Target, PTS sugar transporter subunit IIA from a Bacillota bacterium: MIKVANYISLDRVFLFEEEKDKDTIIRKLCESIALSENITHPQKFTEDILKREKIMSTGIGLGIAIPHTKSEHVKDITIALGVSPSGIEWESLDGKPVHFIVMIAANVSQHNDYLKILAKVALVLKSEKKRNLLIHAGSPKAIYEVFSTL
Starting binder, a nanobody (VHH): QVQLVESGGGLVQPGGSLRLSCAASGFTLGSYHMGWFRQDPGKEREFVAALTSIYGKTAYADSVKGRFTISRDNAKNTLYLQMNNPKPEDTAVYYCARLDRPIPDIDPSFYAYWGQGTQVTVSS

Co-folded model of the target and the binder:
Amino acid sequence: MIKVANYISLDRVFLFEEEKDKDTIIRKLCESIALSENITHPQKFTEDILKREKIMSTGIGLGIAIPHTKSEHVKDITIALGVSPSGIEWESLDGKPVHFIVMIAANVSQHNDYLKILAKVALVLKSEKKRNLLIHAGSPKAIYEVFSTL
Amino acid sequence: QVQLVESGGGLVQPGGSLRLSCAASGFTLGSYHMGWFRQDPGKEREFVAALTSIYGKTAYADSVKGRFTISRDNAKNTLYLQMNNPKPEDTAVYYCARLDRPIPDIDPSFYAYWGQGTQVTVSS
């Protein structure tokens, strides 16, 4: 059983109360992932994430965005999580703001694990109860604790 | 059984136009994310365009944006790629593909079903 929380640490969890800019939020999450020992080239990793997002928004509906990449500049799967109670314009498939941003970085060799994690994140966040717990958690630590039970 | 059959390929002059069709059978085309990919001999498949399922959002590779248009006709269960102002570098085998995952994507490894392909040749 894959637990998504195994790939997150508290220093990669964010509450975005005032920030509304998609590019700024993506770069902040990339920064947090790049501080891990799993990123060999922070700038190129960030470019890989932005390149994927530019071609097709990862805002899949229900207030969820999953910016992601398989990159040679990532040694192992690493995840960052952001919550925006007020919502961020993300050009989502359903035309609605995004409140939950889960960034997933993986190595090019980790295709199967990467697919399982993408599927698990989407499944976990389909629960309205879990989305409500996250949006009302109030701090990065509380968000991390809620997500860890998932 | 799921089937995707491309047609409409052929020789086209630079600056002309060509419309590729992908007839789908065994499933409702509008219920899935769909894509067009292309491949030169000896190279990996390259993303060209995608159309999302219910919401109908489109995405394009930078190299074709503004020249190619992806669309579908749900009544005919057919996906299209309108290729306007083609260039010699657009010469390739073009594939229609179906994505079986809820997250739309441009990575061909996420696509489960593929057509046989149709050759497009843009004369120089």

The target belongs to the machinery bacteria use to import sugars. The site on it mixes greasy and charged ground. I55, M56, I60, I66 and L93 offer hydrophobic surface, as does L115, which sits near H111 and Y114. Among them lie the positively charged R52 and K70, along with H68.

The starting nanobody met this surface mostly with its CDR3 loop, residues 101 to 110, while CDR2 covered the area around L93 and I55. Binder residues are numbered straight along the chain, not by an antibody scheme. The structures here are models, and each outcome is a computed shift in binding that nobody has measured at the bench. Each mutant was compared with the parent sequence, meaning the best design so far.

## Y55G

Y55 sits in CDR2, where its aromatic ring packed against the target's L93 and D94. This edit cut the side chain back to a single hydrogen.

Basically, Y55G was predicted to push binding nowhere, and the parent sequence stayed in place. G55 made no steady contact with the target. The ring's contacts were lost at no clear predicted cost, perhaps because the neighboring CDR2 residues T52 and K57 also packed on L93.

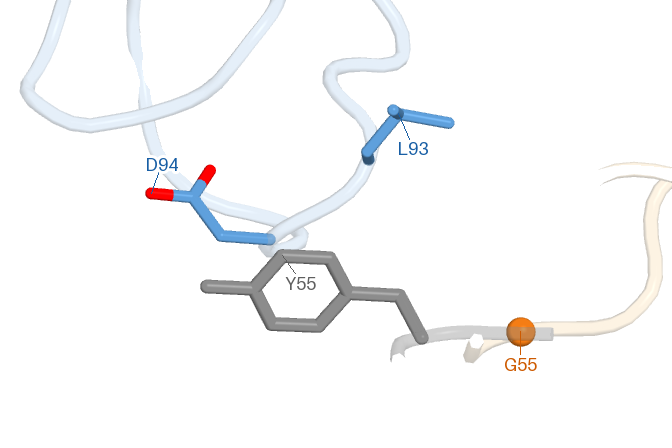
Y55G at the target's L93 and D94, with the old side chain in gray, the new one in orange and the target's residues in blue. Each close-up shows one of several predicted models, with close polar atoms joined by dashes; the text follows the consensus of the predictions, so the two can differ.

## A112L

A112 lies near the end of CDR3 and had no steady contact with the target. The edit swapped a small hydrophobic residue for a larger one.

Binder with A112L: a comparable hit to the parent sequence, by prediction, so the edit was not carried forward. L112 found no steady contact either. The likely reason is simple: extra greasy bulk brings little if it does not meet the target.

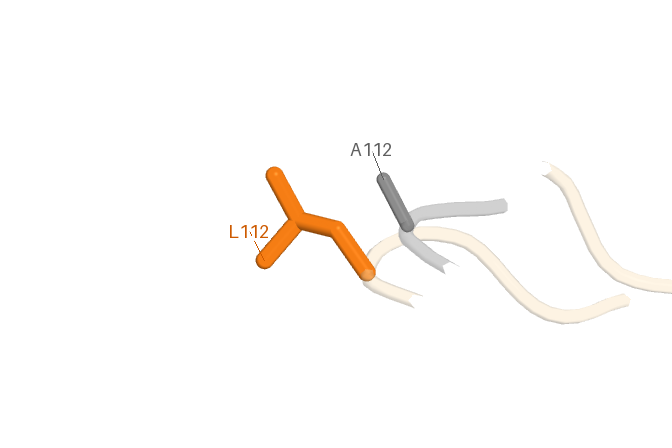
A112L, with no target residue close enough to be drawn.

## R101K + I103R + D107G

All three edits fell in CDR3. R101 packed on the target's L115, I103 packed on I60 and I66, and D107 formed a salt bridge with K70.

For the R101K + I103R + D107G variant, the interface with the target was predicted to bind far worse. The parent sequence was kept. The model no longer settled on a reliable placement, so there are no new contacts to read. One plausible reason is that the mutant put a charge where a greasy residue had been and gave up the acid facing K70, but the trial cannot divide the blame.

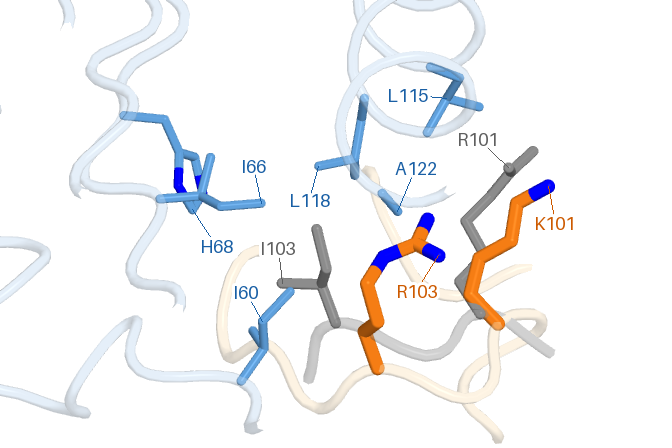
R101K and I103R near the target's I60, I66, H68, L115, L118 and A122.

## A59G + D107P + F110R

A59, in CDR2, packed on the target's I55 and M56. In CDR3, D107 held its salt bridge with K70, and F110 packed on H111, Y114 and L115.

Given A59G + D107P + F110R, the variant was expected to fall far short of the parent sequence in binding the target, and it was dropped. Again the model gave no trustworthy placement. The edits removed a negative charge near K70 and replaced an aromatic ring with a positively charged chain. Either could have hurt, and the trial does not separate them.

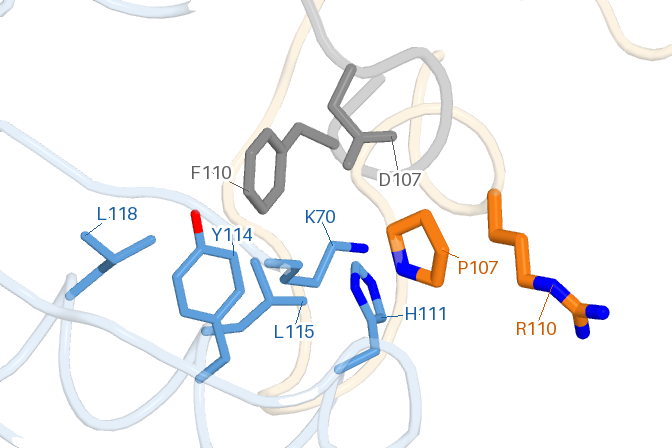
D107P and F110R near the target's K70, H111, Y114, L115 and L118, with the variant laid onto the earlier design's pose.

## I106E

I106, in the middle of CDR3, packed on the target's R52 and I55. The edit exchanged a greasy side chain for an acidic one.

Basically, I106E was predicted to push binding upward, and it was carried into the new parent sequence. E106 still packed on I55. A negative charge near the positive R52 probably suits this spot better than isoleucine, although the model showed no salt bridge between the two at this stage.

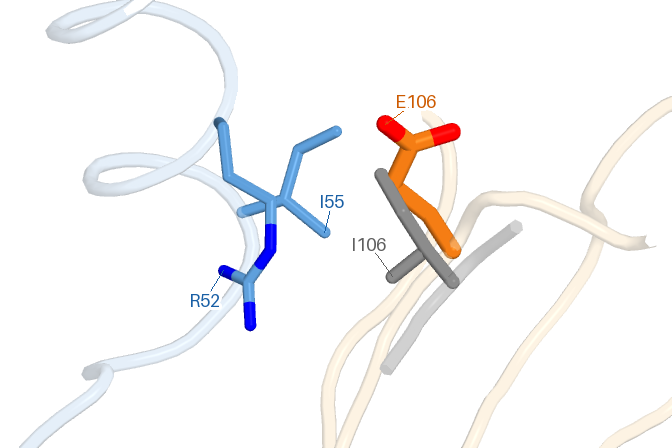
I106E beside the target's R52 and I55.

## P104D

P104, also in CDR3, made a hydrogen bond to the target's R52 through its backbone, while its ring packed on M56 and L93.

Binder with P104D: a far weaker hit than the parent sequence, according to the model. The edit was left behind. No dependable placement came out, so the new contacts are unknown. A likely reason is that a charged aspartate is a poor replacement for proline against greasy M56 and L93.

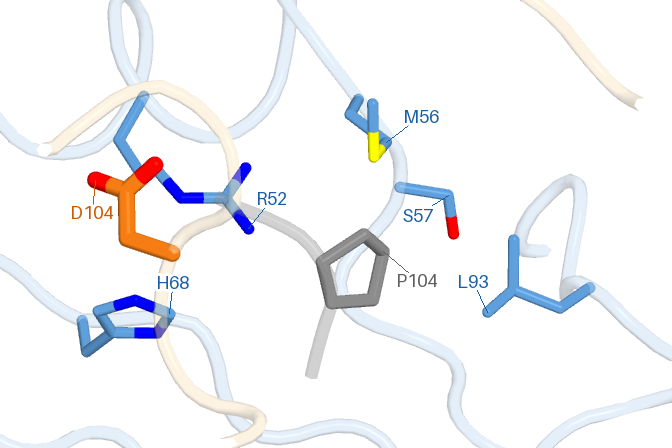
P104D near the target's R52, M56, S57, H68 and L93, with the variant laid onto the earlier design's pose.

## K57R

K57, in CDR2, packed on the target's L93. The edit kept the positive charge but changed the group that carries it.

For the K57R variant, the interface with the target was predicted to bind no differently, and K57 stayed. R57 still packed on L93 and added hydrogen bonds to the backbone of S92 and L93. Those extra bonds did not show up as a predicted gain, and the contacts don't say why.

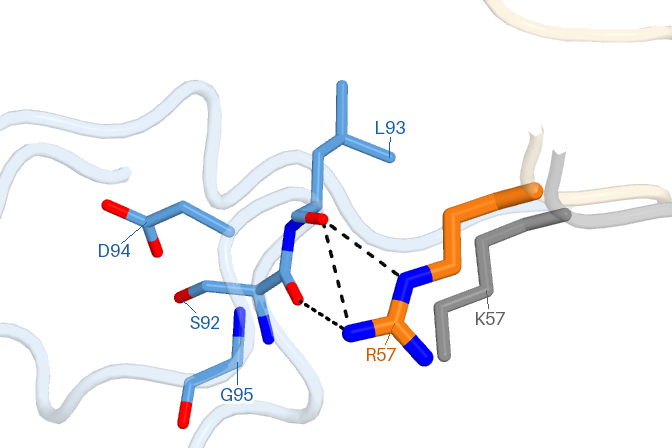
K57R near the target's S92, L93, D94 and G95.

## Y55V + R101N + D105S

Y55 packed on the target's L93 and D94, and R101 on L115. D105 packed on R52, formed a salt bridge with it and hydrogen-bonded to H68. This mutant made all three side chains smaller.

Given Y55V + R101N + D105S, the variant was expected to surpass the parent sequence in binding the target, and all three edits were carried forward. Yet V55, N101 and S105 made only faint contacts, and P104 lost its packing on L93. Elsewhere, K57 gained a hydrogen bond to the backbone of S92, and P102 now packed on A119. These contacts don't clearly explain the gain, and no single edit can claim it.

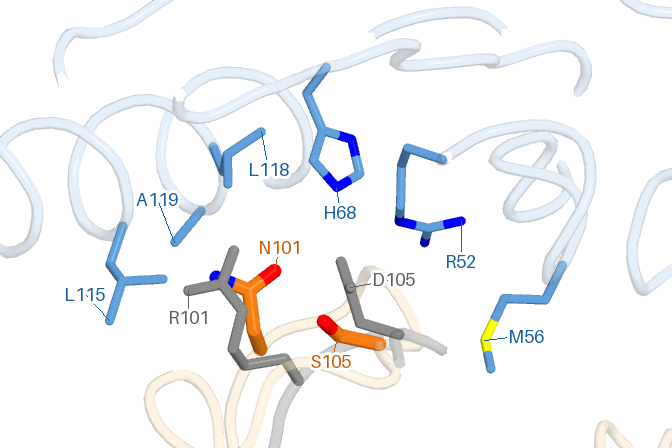
R101N and D105S near the target's R52, M56, H68, L115, L118 and A119.

## S109H

S109, late in CDR3, hydrogen-bonded to the target's K70, and its backbone did the same with H111. The edit brought in a larger, aromatic side chain.

Basically, S109H was predicted to push binding nowhere, so serine remained in the parent sequence. H109 packed on H111 in place of the hydrogen bonds, and P102 lost its packing on A119. The likely reading is that ring contact with H111 roughly made up for what was lost.

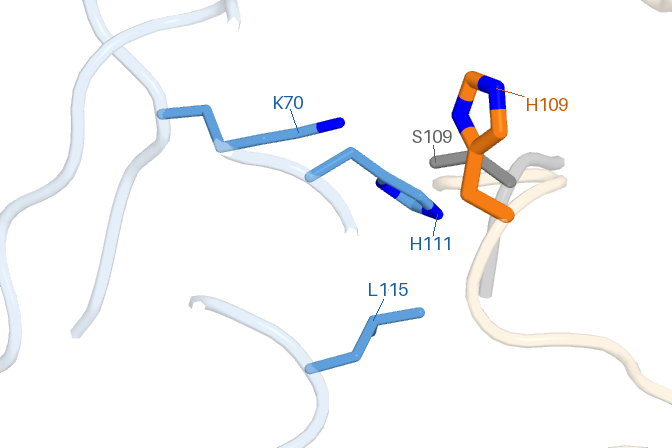
S109H near the target's K70, H111 and L115.

## V55Y

V55, which had arrived with the earlier triple edit, only grazed the target's L93. This edit restored the tyrosine of the starting design.

Binder with V55Y: a stronger hit than the parent sequence, by prediction, and it became the new parent. Y55 packed on L93 and D94 again, and P104 regained its packing on L93, while K57 lost its hydrogen bond to the backbone of S92. The larger aromatic side chain probably covers this patch better than valine does.

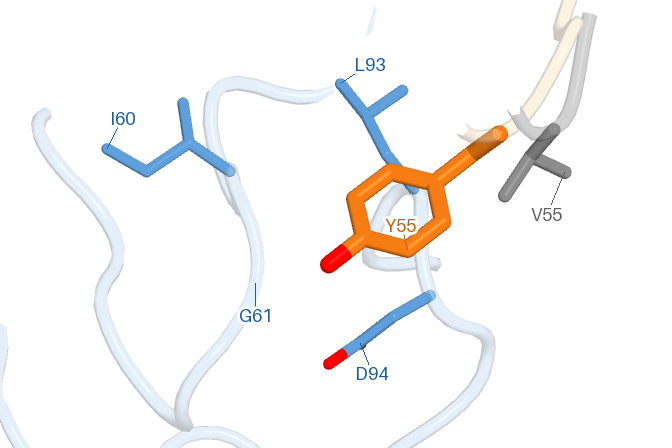
V55Y near the target's I60, G61, L93 and D94.

## L99N + S105D + S109H

L99, at the start of CDR3, had no steady contact with the target. S105 lightly touched R52 and M56, and S109 held its hydrogen bonds to K70 and H111. Here S105D restored the original aspartate.

For the L99N + S105D + S109H variant, the interface with the target was predicted to bind better, and all three edits were carried forward. N99 still had no steady contact. D105 regained its salt bridge with R52 and its hydrogen bond to H68, and H109 packed on H111. The returning acid opposite R52 is a plausible contributor, but the trial does not isolate it.

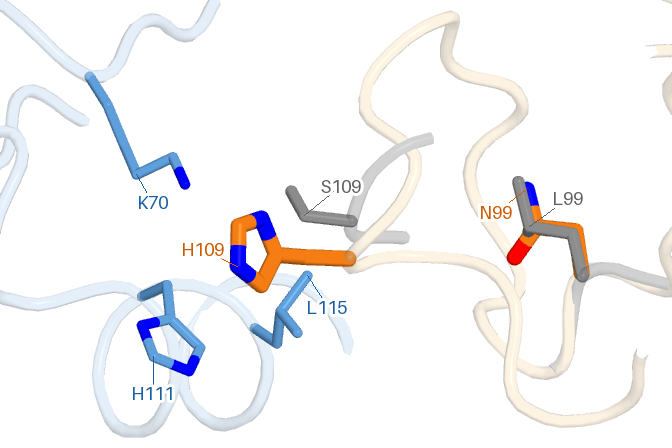
L99N and S109H near the target's K70, H111 and L115.

## T52I + N101R + F110H

T52, in CDR2, packed on the target's L93. By now N101 hydrogen-bonded to the backbone of L115, and F110 packed on Y114, L115 and L118.

Given T52I + N101R + F110H, the variant was expected to fall short of the parent sequence in binding the target, which therefore stayed. I52 kept its contact with L93, R101 packed on L115 without the hydrogen bond, and H110 kept only L115. New contacts appeared elsewhere, including a hydrogen bond from Y55 to the backbone of I60. Histidine's smaller, more polar ring may fit the greasy patch less well, though the edits came together.

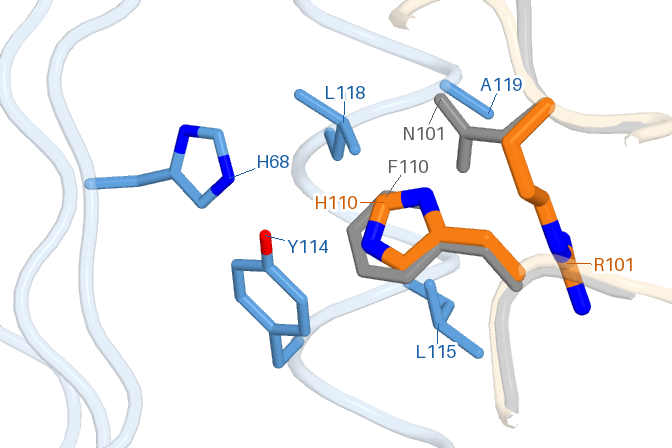
N101R and F110H near the target's H68, Y114, L115, L118 and A119.

## F110L

F110 packed on the target's Y114, L115 and L118. This edit stayed hydrophobic but removed the aromatic ring.

Basically, F110L was predicted to push binding downward, and phenylalanine was retained. L110 still packed on L115 and L118 but lost Y114, while I103 newly packed on H68. The likely reason is that leucine is smaller and has no ring to set against Y114.

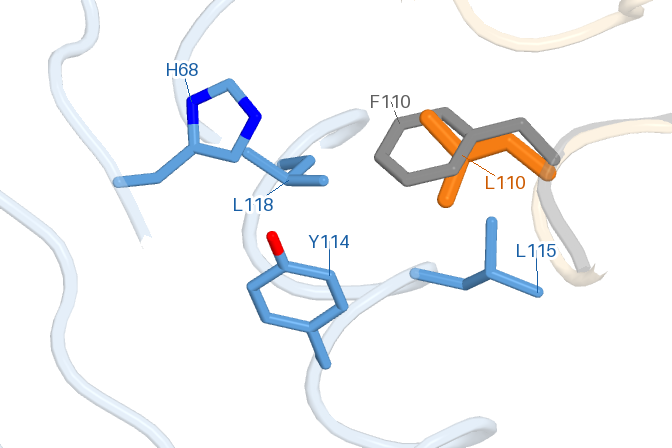
F110L near the target's H68, Y114, L115 and L118.

## Y55H + D105G + F110L

Y55 packed on the target's L93 and D94, D105 held its salt bridge with R52 and its hydrogen bond to H68, and F110 covered Y114, L115 and L118.

Binder with Y55H + D105G + F110L: a weaker hit than the parent sequence, as modelled, and none of the edits was kept. H55 held on to L93 and D94, but G105 and L110 made only slight contacts. N101 also lost its hydrogen bond to L115, and P102 its packing on A119. Losing the acid near R52 may have added to the harm, but F110L had already looked unfavorable alone.

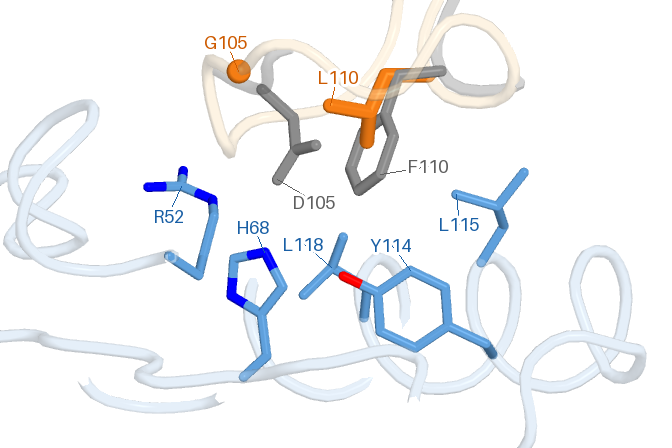
D105G and F110L near the target's R52, H68, Y114, L115 and L118.

## N101S

N101 used its side chain to hydrogen-bond to the backbone of the target's L115. The edit kept a polar residue but shortened it.

For the N101S variant, the interface with the target was predicted to bind worse, so asparagine stayed. S101 had no steady contact. Serine is probably too short to replace the lost bond.

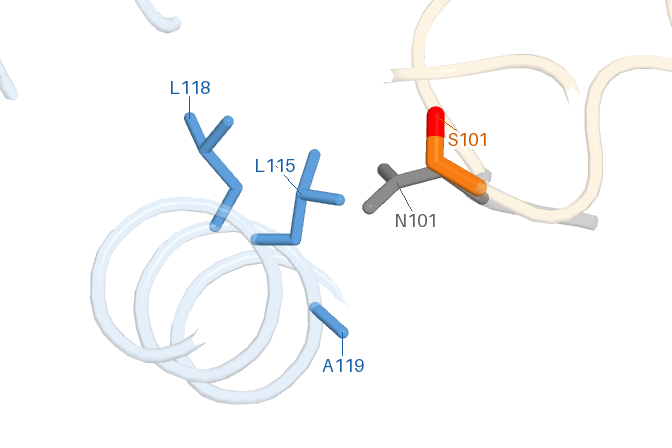
N101S near the target's L115, L118 and A119.

## The final design

Final binder: QVQLVESGGGLVQPGGSLRLSCAASGFTLGSYHMGWFRQDPGKEREFVAALTSIYGKTAYADSVKGRFTISRDNAKNTLYLQMNNPKPEDTAVYYCARNDNPIPDEDPHFYAYWGQGTQVTVSS

The best design overall was the parent sequence that came out of L99N + S105D + S109H. It differs from the starting nanobody by L99N, R101N, I106E and S109H, and its predicted binding is far better. In its model, E106 now forms a salt bridge with the target's R52.

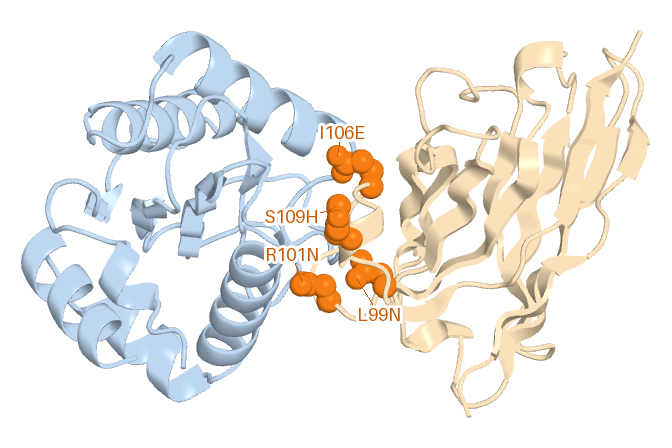
The whole final complex, with the target in pale blue, the binder in pale orange and the side chains that differ from the start as orange spheres.

## What this target wants from a binder

The predictions favor a CDR3 that brings acids to the target's positive charges and greasy or aromatic groups to its hydrophobic patches. Glutamate at 106 was preferred to isoleucine near R52. Aspartate at 105 and 107 fits R52 and K70, but those positions changed only in combinations, and one mutant with serine at 105 still improved.

F110 should stay aromatic and hydrophobic: leucine alone was worse, and histidine and arginine appeared only in losing combinations. P104 should not become aspartate. I103 suits the greasy I60 and I66, though its arginine swap was never tested alone. At 101, asparagine was favored over serine for its bond to L115.

CDR2 was more forgiving. Tyrosine at 55 beat valine, yet glycine had matched it in the starting design, so its value seems to depend on context. Lysine and arginine were equivalent at 57, as were serine and histidine at 109 when swapped alone. The main things to avoid are charge against the greasy patches and lost acids near R52 and K70.